# Substitutions in a minibinder against an acyl-CoA thioesterase

The surface covered by this binder is an exposed β-strand edge, flanked by helices and by a loop bearing hydrophobic side chains. It belongs to the target, a YbgC/FadM family acyl-CoA thioesterase from Gammaproteobacteria. The 89-residue binder pairs its third strand with that edge and lays its third helix alongside.

Target sequence: MFRSSHRVYYEHTDSGGVVYHSNYLNFMERCRCDWLEAIGHDVVSLEQNHQLQWVVKQADVIFHAPARLFDELTVSCEVLHVGKVKLEVQQAVYNGAELLCSARIKLATLNSTSFKLTAMPKALIEAMRKGEMGDEM

Starting binder: GDDDDDDDDVTFTLTVTHESLDGSSSVTSTALIETSSELKKKNGKRLQSLFIEKLEDLSRDVWRALKGKKKGAPFRQTFELDFDDDDDN

The predicted pose of the binder on its target:
Amino acid sequence: MFRSSHRVYYEHTDSGGVVYHSNYLNFMERCRCDWLEAIGHDVVSLEQNHQLQWVVKQADVIFHAPARLFDELTVSCEVLHVGKVKLEVQQAVYNGAELLCSARIKLATLNSTSFKLTAMPKALIEAMRKGEMGDEM
Amino acid sequence: GDDDDDDDDVTFTLTVTHESLDGSSSVTSTALIETSSELKKKNGKRLQSLFIEKLEDLSRDVWRALKGKKKGAPFRQTFELDFDDDDDN
């Protein structure tokens, strides 16, 4: 299971001092970008060399409890399924041991020029499916 | 001199649902995000940004519609980006 860390700053919070709900999605997206780098790929190279970008096709998000200014958050990413054009992940946001937000997210891969579904390179699919990456390195 | 093939244009529509965890209240909103022809004019990379902007706009309106709910109380948000791709079956 991959993890990344994020500190909450003023730009993430509303006037009541809690994190705007959209920022949980931004933290999760950053975690996915960091995960791609950890498995030997990256968003920029995939777009430049394969004309590939991801889009969130569907998400089911539960906001359990708020994060606040200067909280140190941990975001997790677990791969549930890897298809040719689809990626399904389970992500969660924690403050210490407290679960703040959880999401099941289905992503699709699109050609960055035509915006139609396009297959991921085989090397990327293989990297995503490795049990060692999913077992926390 | 542009490409006049409109049959290949892809439409991106966002549907967002906010609901209480006990299912006692639910609000759904739908909005057009963009077409692929418009996205091509904007260098493609901006789909993520447009998605987040639209999600925030829809969520703000829906949150206003749920006026009176406890701030910070647990809730569920589901969203689906709909586009014509024909291979998800």

All structures are computed, and every verdict on binding comes from a prediction rather than a measurement. Each mutant is made from, and compared with, the best design so far, called the template.

## 1. Gln48→Val

The Gln48→Val mutant is predicted to associate less readily than the template. In the binder's third helix, glutamine only grazes target Glu29 and Trp54, whereas valine rests against Trp54. Elsewhere, the binder loses its contacts with target Lys116. Valine's low helix propensity, or its lack of a polar group near the glutamate, may be responsible.

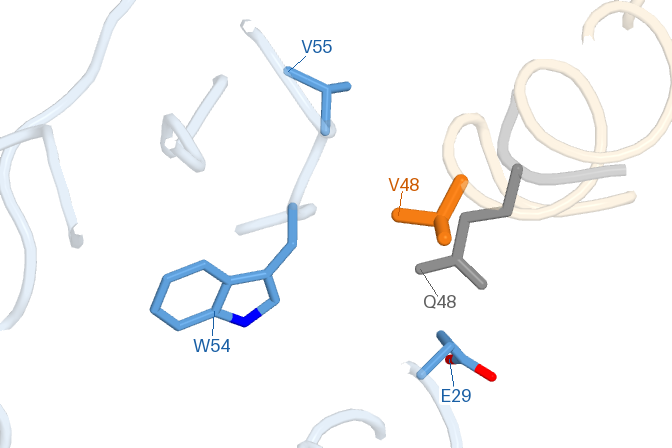
Gln48→Val, with the old side chain in gray, the new one in orange, and target Glu29, Trp54 and Val55 in blue. In every panel, a dashed line is a polar contact in that particular model; the text goes by what most predictions agree on, which may be fewer bonds.

## 2. Gln77→Val

Gln77→Val on the binder leaves predicted binding about level, and the template stays. Either residue in this third-strand position makes a backbone hydrogen bond with target Val61 and touches target Phe63. Valine suits β-strands, which may explain why it is tolerated.

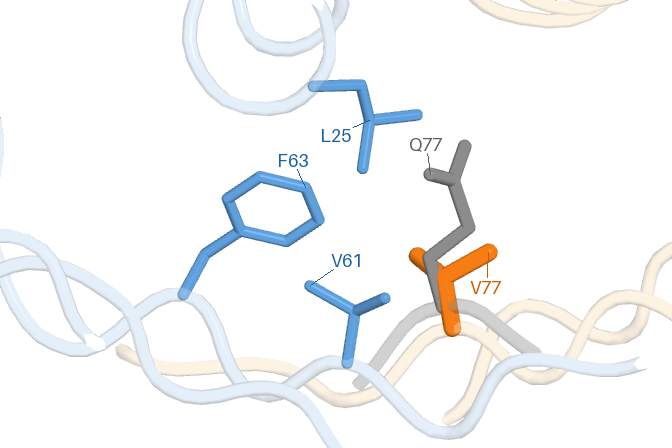
Gln77→Val beside target Leu25, Val61 and Phe63.

## 3. Asp85→Gly

Against the target, the Asp85→Gly form is predicted to perform better, and it becomes the template. Aspartate in the binder's tail lies against target Leu117, which glycine hardly reaches. Binder Val10, Thr35 and Leu47 gain contact with target Phe115, while contacts with target Lys116 disappear. Similar shifts accompany the earlier mutants, so the likelier benefit is removing a charge from beside a leucine, or freeing the tail.

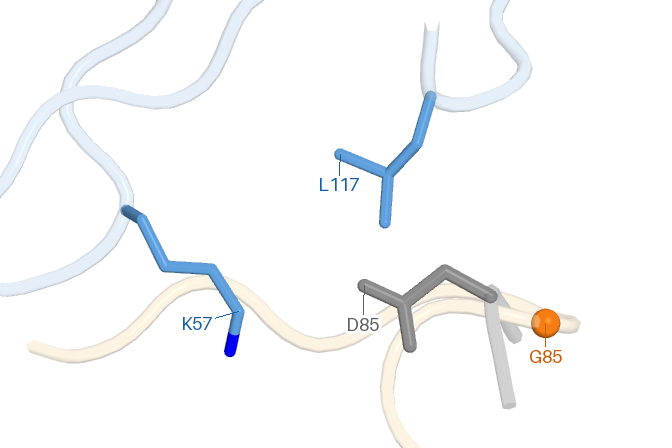
Asp85→Gly near target Lys57 and Leu117.

## 4. Trp63→Phe

The Trp63→Phe mutant is expected to associate less readily than the template. Both rings reach from a binder loop to target His21, but binder Ile52 loses contact with target Leu25. The larger indole may cover the histidine more fully.

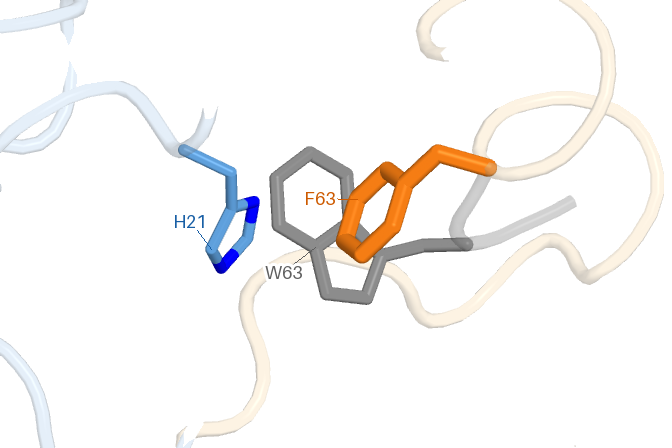
Trp63→Phe at target His21, with the old binder superposed on the new pose.

## 5. Phe79→Ile

Phe79→Ile on the binder raises predicted binding and is carried forward. Phenylalanine extends from the third strand to target Leu25, Val56 and Ala59. Isoleucine keeps only the packing and backbone hydrogen bond with Ala59. In the neighboring helix, binder Phe51 moves from target Val55 to Val56, and binder Gln48 trades a hydrogen bond to that valine's backbone for contact with target Glu29. A smaller, β-branched residue may favor the strand while letting the helix settle.

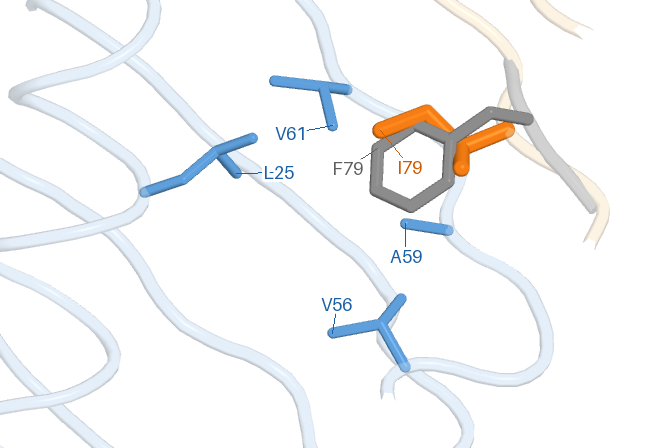
Phe79→Ile among target Leu25, Val56, Ala59 and Val61.

## 6. Gln48→Asn

In the model, the Gln48→Asn form performs on a par with the template, which is retained. The shorter amide hydrogen-bonds to target Glu29 where glutamine leans against it, apparently an even exchange.

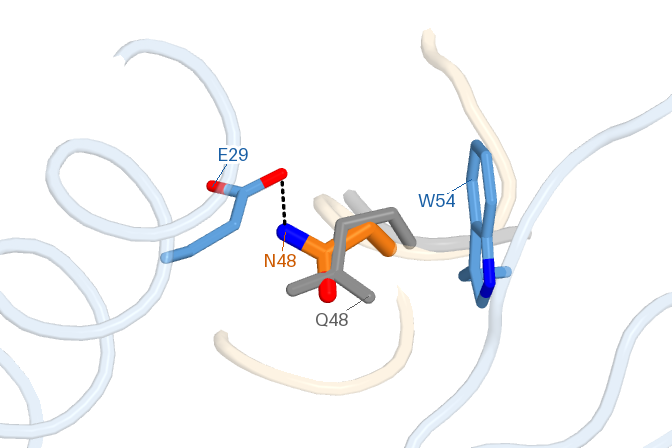
Gln48→Asn beside target Glu29 and Trp54.

## 7. Arg46→His

The Arg46→His mutant is predicted to associate about as readily as the template, and is not kept. Arginine in this binder loop forms a salt bridge with target Glu47, which histidine merely brushes. The bridge seems to contribute little, as is common when water competes for the charges.

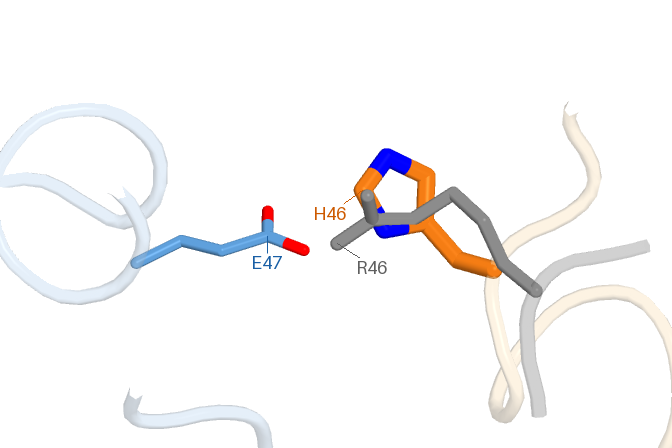
Arg46→His near target Glu47.

## 8. Leu81→Ile

Leu81→Ile on the binder lowers predicted binding. The third strand keeps its backbone hydrogen bonds to target Lys57, but the side chain no longer nestles against that residue or target Val55. Binder Phe51 also loses contact with target Val56. Branching closer to the backbone probably prevents isoleucine from filling the space that leucine occupies.

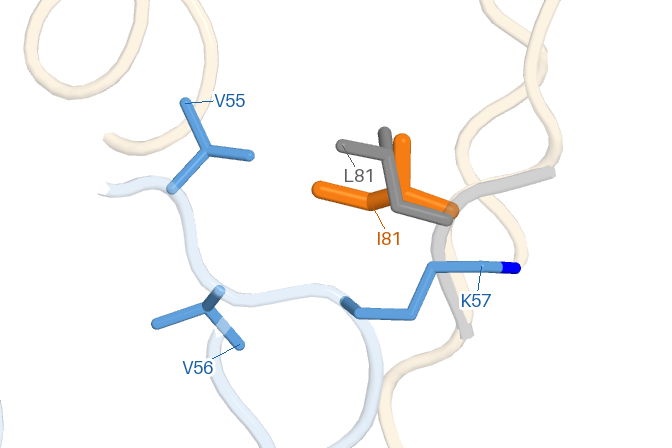
Leu81→Ile alongside target Val55, Val56 and Lys57.

## 9. Lys40→Phe

Against the target, the Lys40→Phe form is predicted to perform far worse than the template. Both residues touch target Phe115 from the binder's second helix, but the pose shifts. Binder Leu39 leaves that ring, and binder Lys71 loses its salt bridge to target Asp14. The rigid aromatic side chain may fit only by displacing the binder.

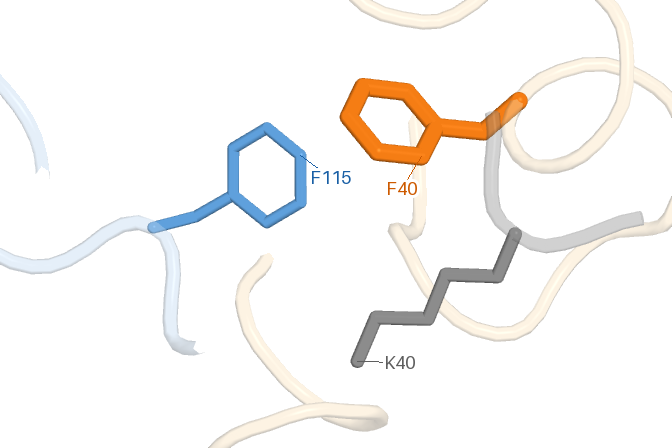
Lys40→Phe at target Phe115, with the old binder superposed on the new pose.

## 10. Lys40→Gln

The Lys40→Gln mutant is predicted to associate more readily, and it becomes the template. Glutamine preserves the contact with target Phe115 and adds a hydrogen bond to target Gln53. Binder Leu47 also gains a backbone hydrogen bond with that glutamine, and binder Ser37 meets target Thr113, although binder Leu39 again loses its contact. A flexible, neutral amide appears to suit this partly polar site better than a charge or a ring.

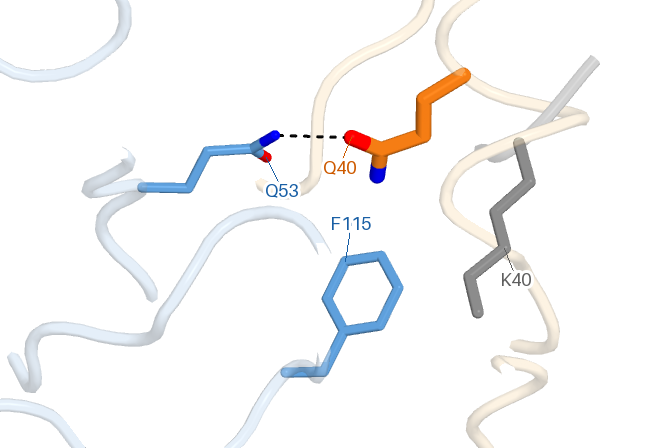
Lys40→Gln by target Gln53 and Phe115, with the old binder superposed on the new pose.

## 11. Gln77→Leu

Gln77→Leu on the binder sends predicted binding sharply down. The backbone bond to target Val61 and the packing against target Phe63 persist, while more distant contacts with target Thr113, Gln53 and Glu47 are lost. Valine is tolerated here on an earlier template, and the local contacts do not explain so large a drop.

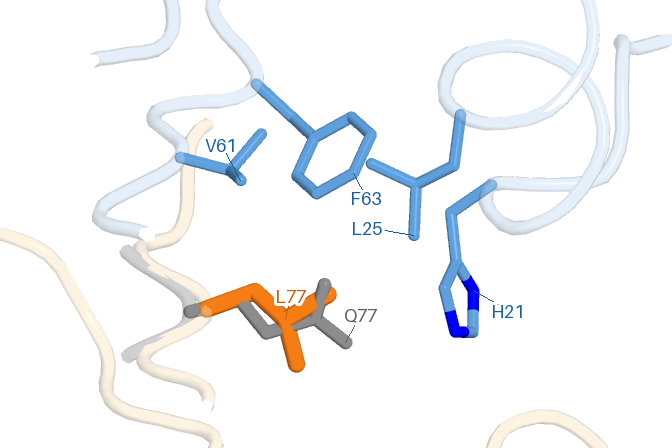
Gln77→Leu among target His21, Leu25, Val61 and Phe63.

## 12. Ala73→Phe

The Ala73→Phe form is computed to perform worse than the template. Alanine in this binder loop has no consistent partner, whereas phenylalanine lies along target Phe63, His64, Ala65 and Pro66. Binder Ser37, Gln40 and Arg46 each lose an interaction, so the new patch may come at the expense of the fit elsewhere.

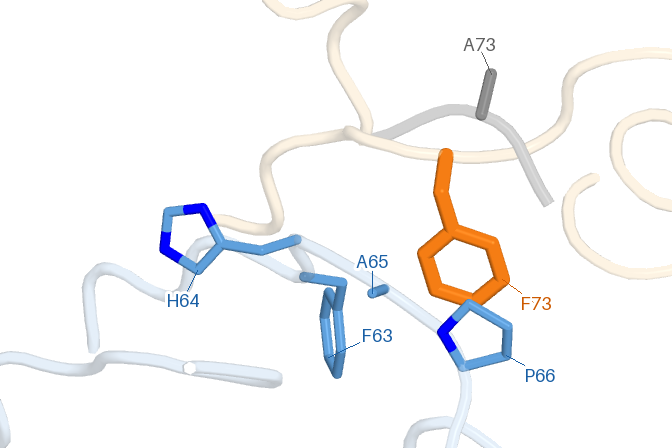
Ala73→Phe beside target Phe63, His64, Ala65 and Pro66.

## 13. Thr78→Leu

The Thr78→Leu mutant is expected to associate less readily than the template. Threonine in the third strand skims target Ala59 and Asp60, while leucine presses against target Gln58 and Asp60. Hydrogen bonds to target Gln53 also disappear. The cost may lie in replacing a good strand former with a hydrophobic group among polar neighbors.

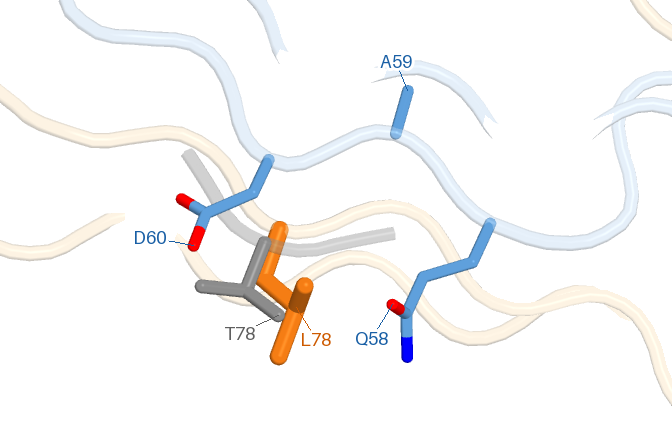
Thr78→Leu opposite target Gln58, Ala59 and Asp60.

## 14. Gln48→Arg

With Gln48→Arg on the binder, predicted binding is essentially flat, and the template stays. Arginine keeps the contact with target Glu29 and adds a salt bridge to it. Hydrogen bonds to target Gln53 and packing against target Glu47 are lost, perhaps offsetting that gain.

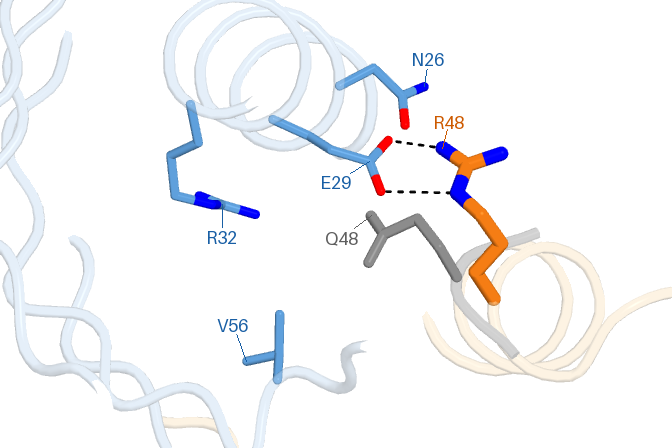
Gln48→Arg among target Asn26, Glu29, Arg32 and Val56.

## 15. Leu39→Thr

Against the target, the Leu39→Thr form is predicted to perform much like the template, and is not adopted. Neither residue makes a lasting target contact from the second helix, which probably explains the indifference.

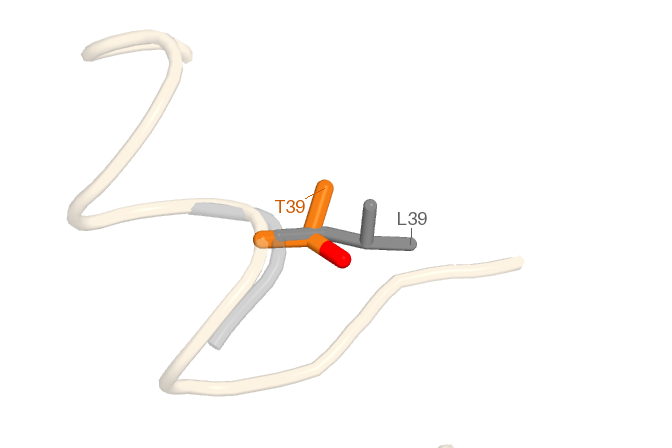
Leu39→Thr, with no target residue close enough to be drawn.

## 16. Glu80→Ile

The Glu80→Ile mutant is predicted to associate about as readily as the template, which is retained. Both residues only graze target Lys57 and Gln58 from the third strand, so the charge seems dispensable.

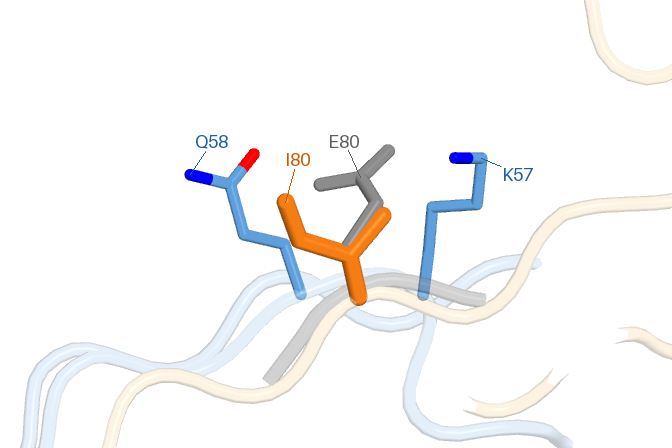
Glu80→Ile near target Lys57 and Gln58.

## The final design and what the target wants

The best design carries Lys40→Gln/Phe79→Ile/Asp85→Gly. It is predicted to bind far better than the starting binder, and its interface is modeled with confidence.

Final binder: GDDDDDDDDVTFTLTVTHESLDGSSSVTSTALIETSSELQKKNGKRLQSLFIEKLEDLSRDVWRALKGKKKGAPFRQTIELDFDGDDDN

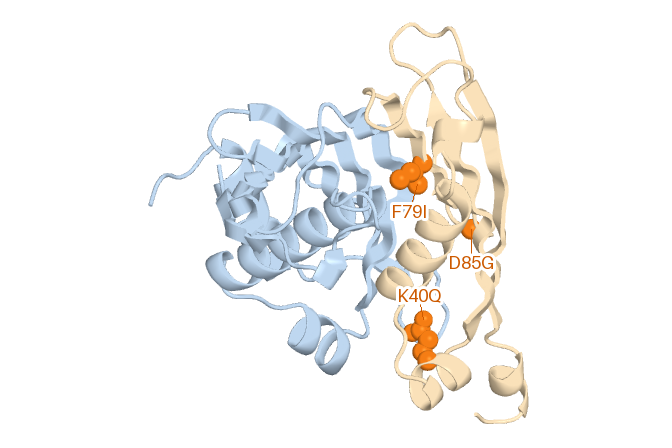
The final complex, with the target in pale blue, the binder in pale orange and the side chains that differ from the start as orange spheres.

The predictions favor a binder strand whose positions 75, 77, 79 and 81 pair through the backbone with target Phe63, Val61, Ala59 and Lys57, respectively. Side-chain shape matters along this strand: isoleucine is preferred to phenylalanine at 79, leucine to isoleucine at 81, and the original glutamine and threonine to leucine at 77 and 78.

Around the strand, the modeled interface is largely hydrophobic. Binder Leu47, Phe51 and Leu55 cover target Val55, Val56 and Leu25, while binder Val10, Phe12 and Phe83 cover the patch formed by target Leu110, Phe115 and Leu117, although no substitution tests these binder residues.

Toward the rim, the predictions favor tryptophan at binder position 63 against target His21, glutamine at 40 by target Gln53 and Phe115, a polar or positive side chain at 48 facing target Glu29, and glycine over aspartate at 85. They disfavor phenylalanine at binder positions 40 and 73 and valine at 48, even though each of these side chains packs against the target.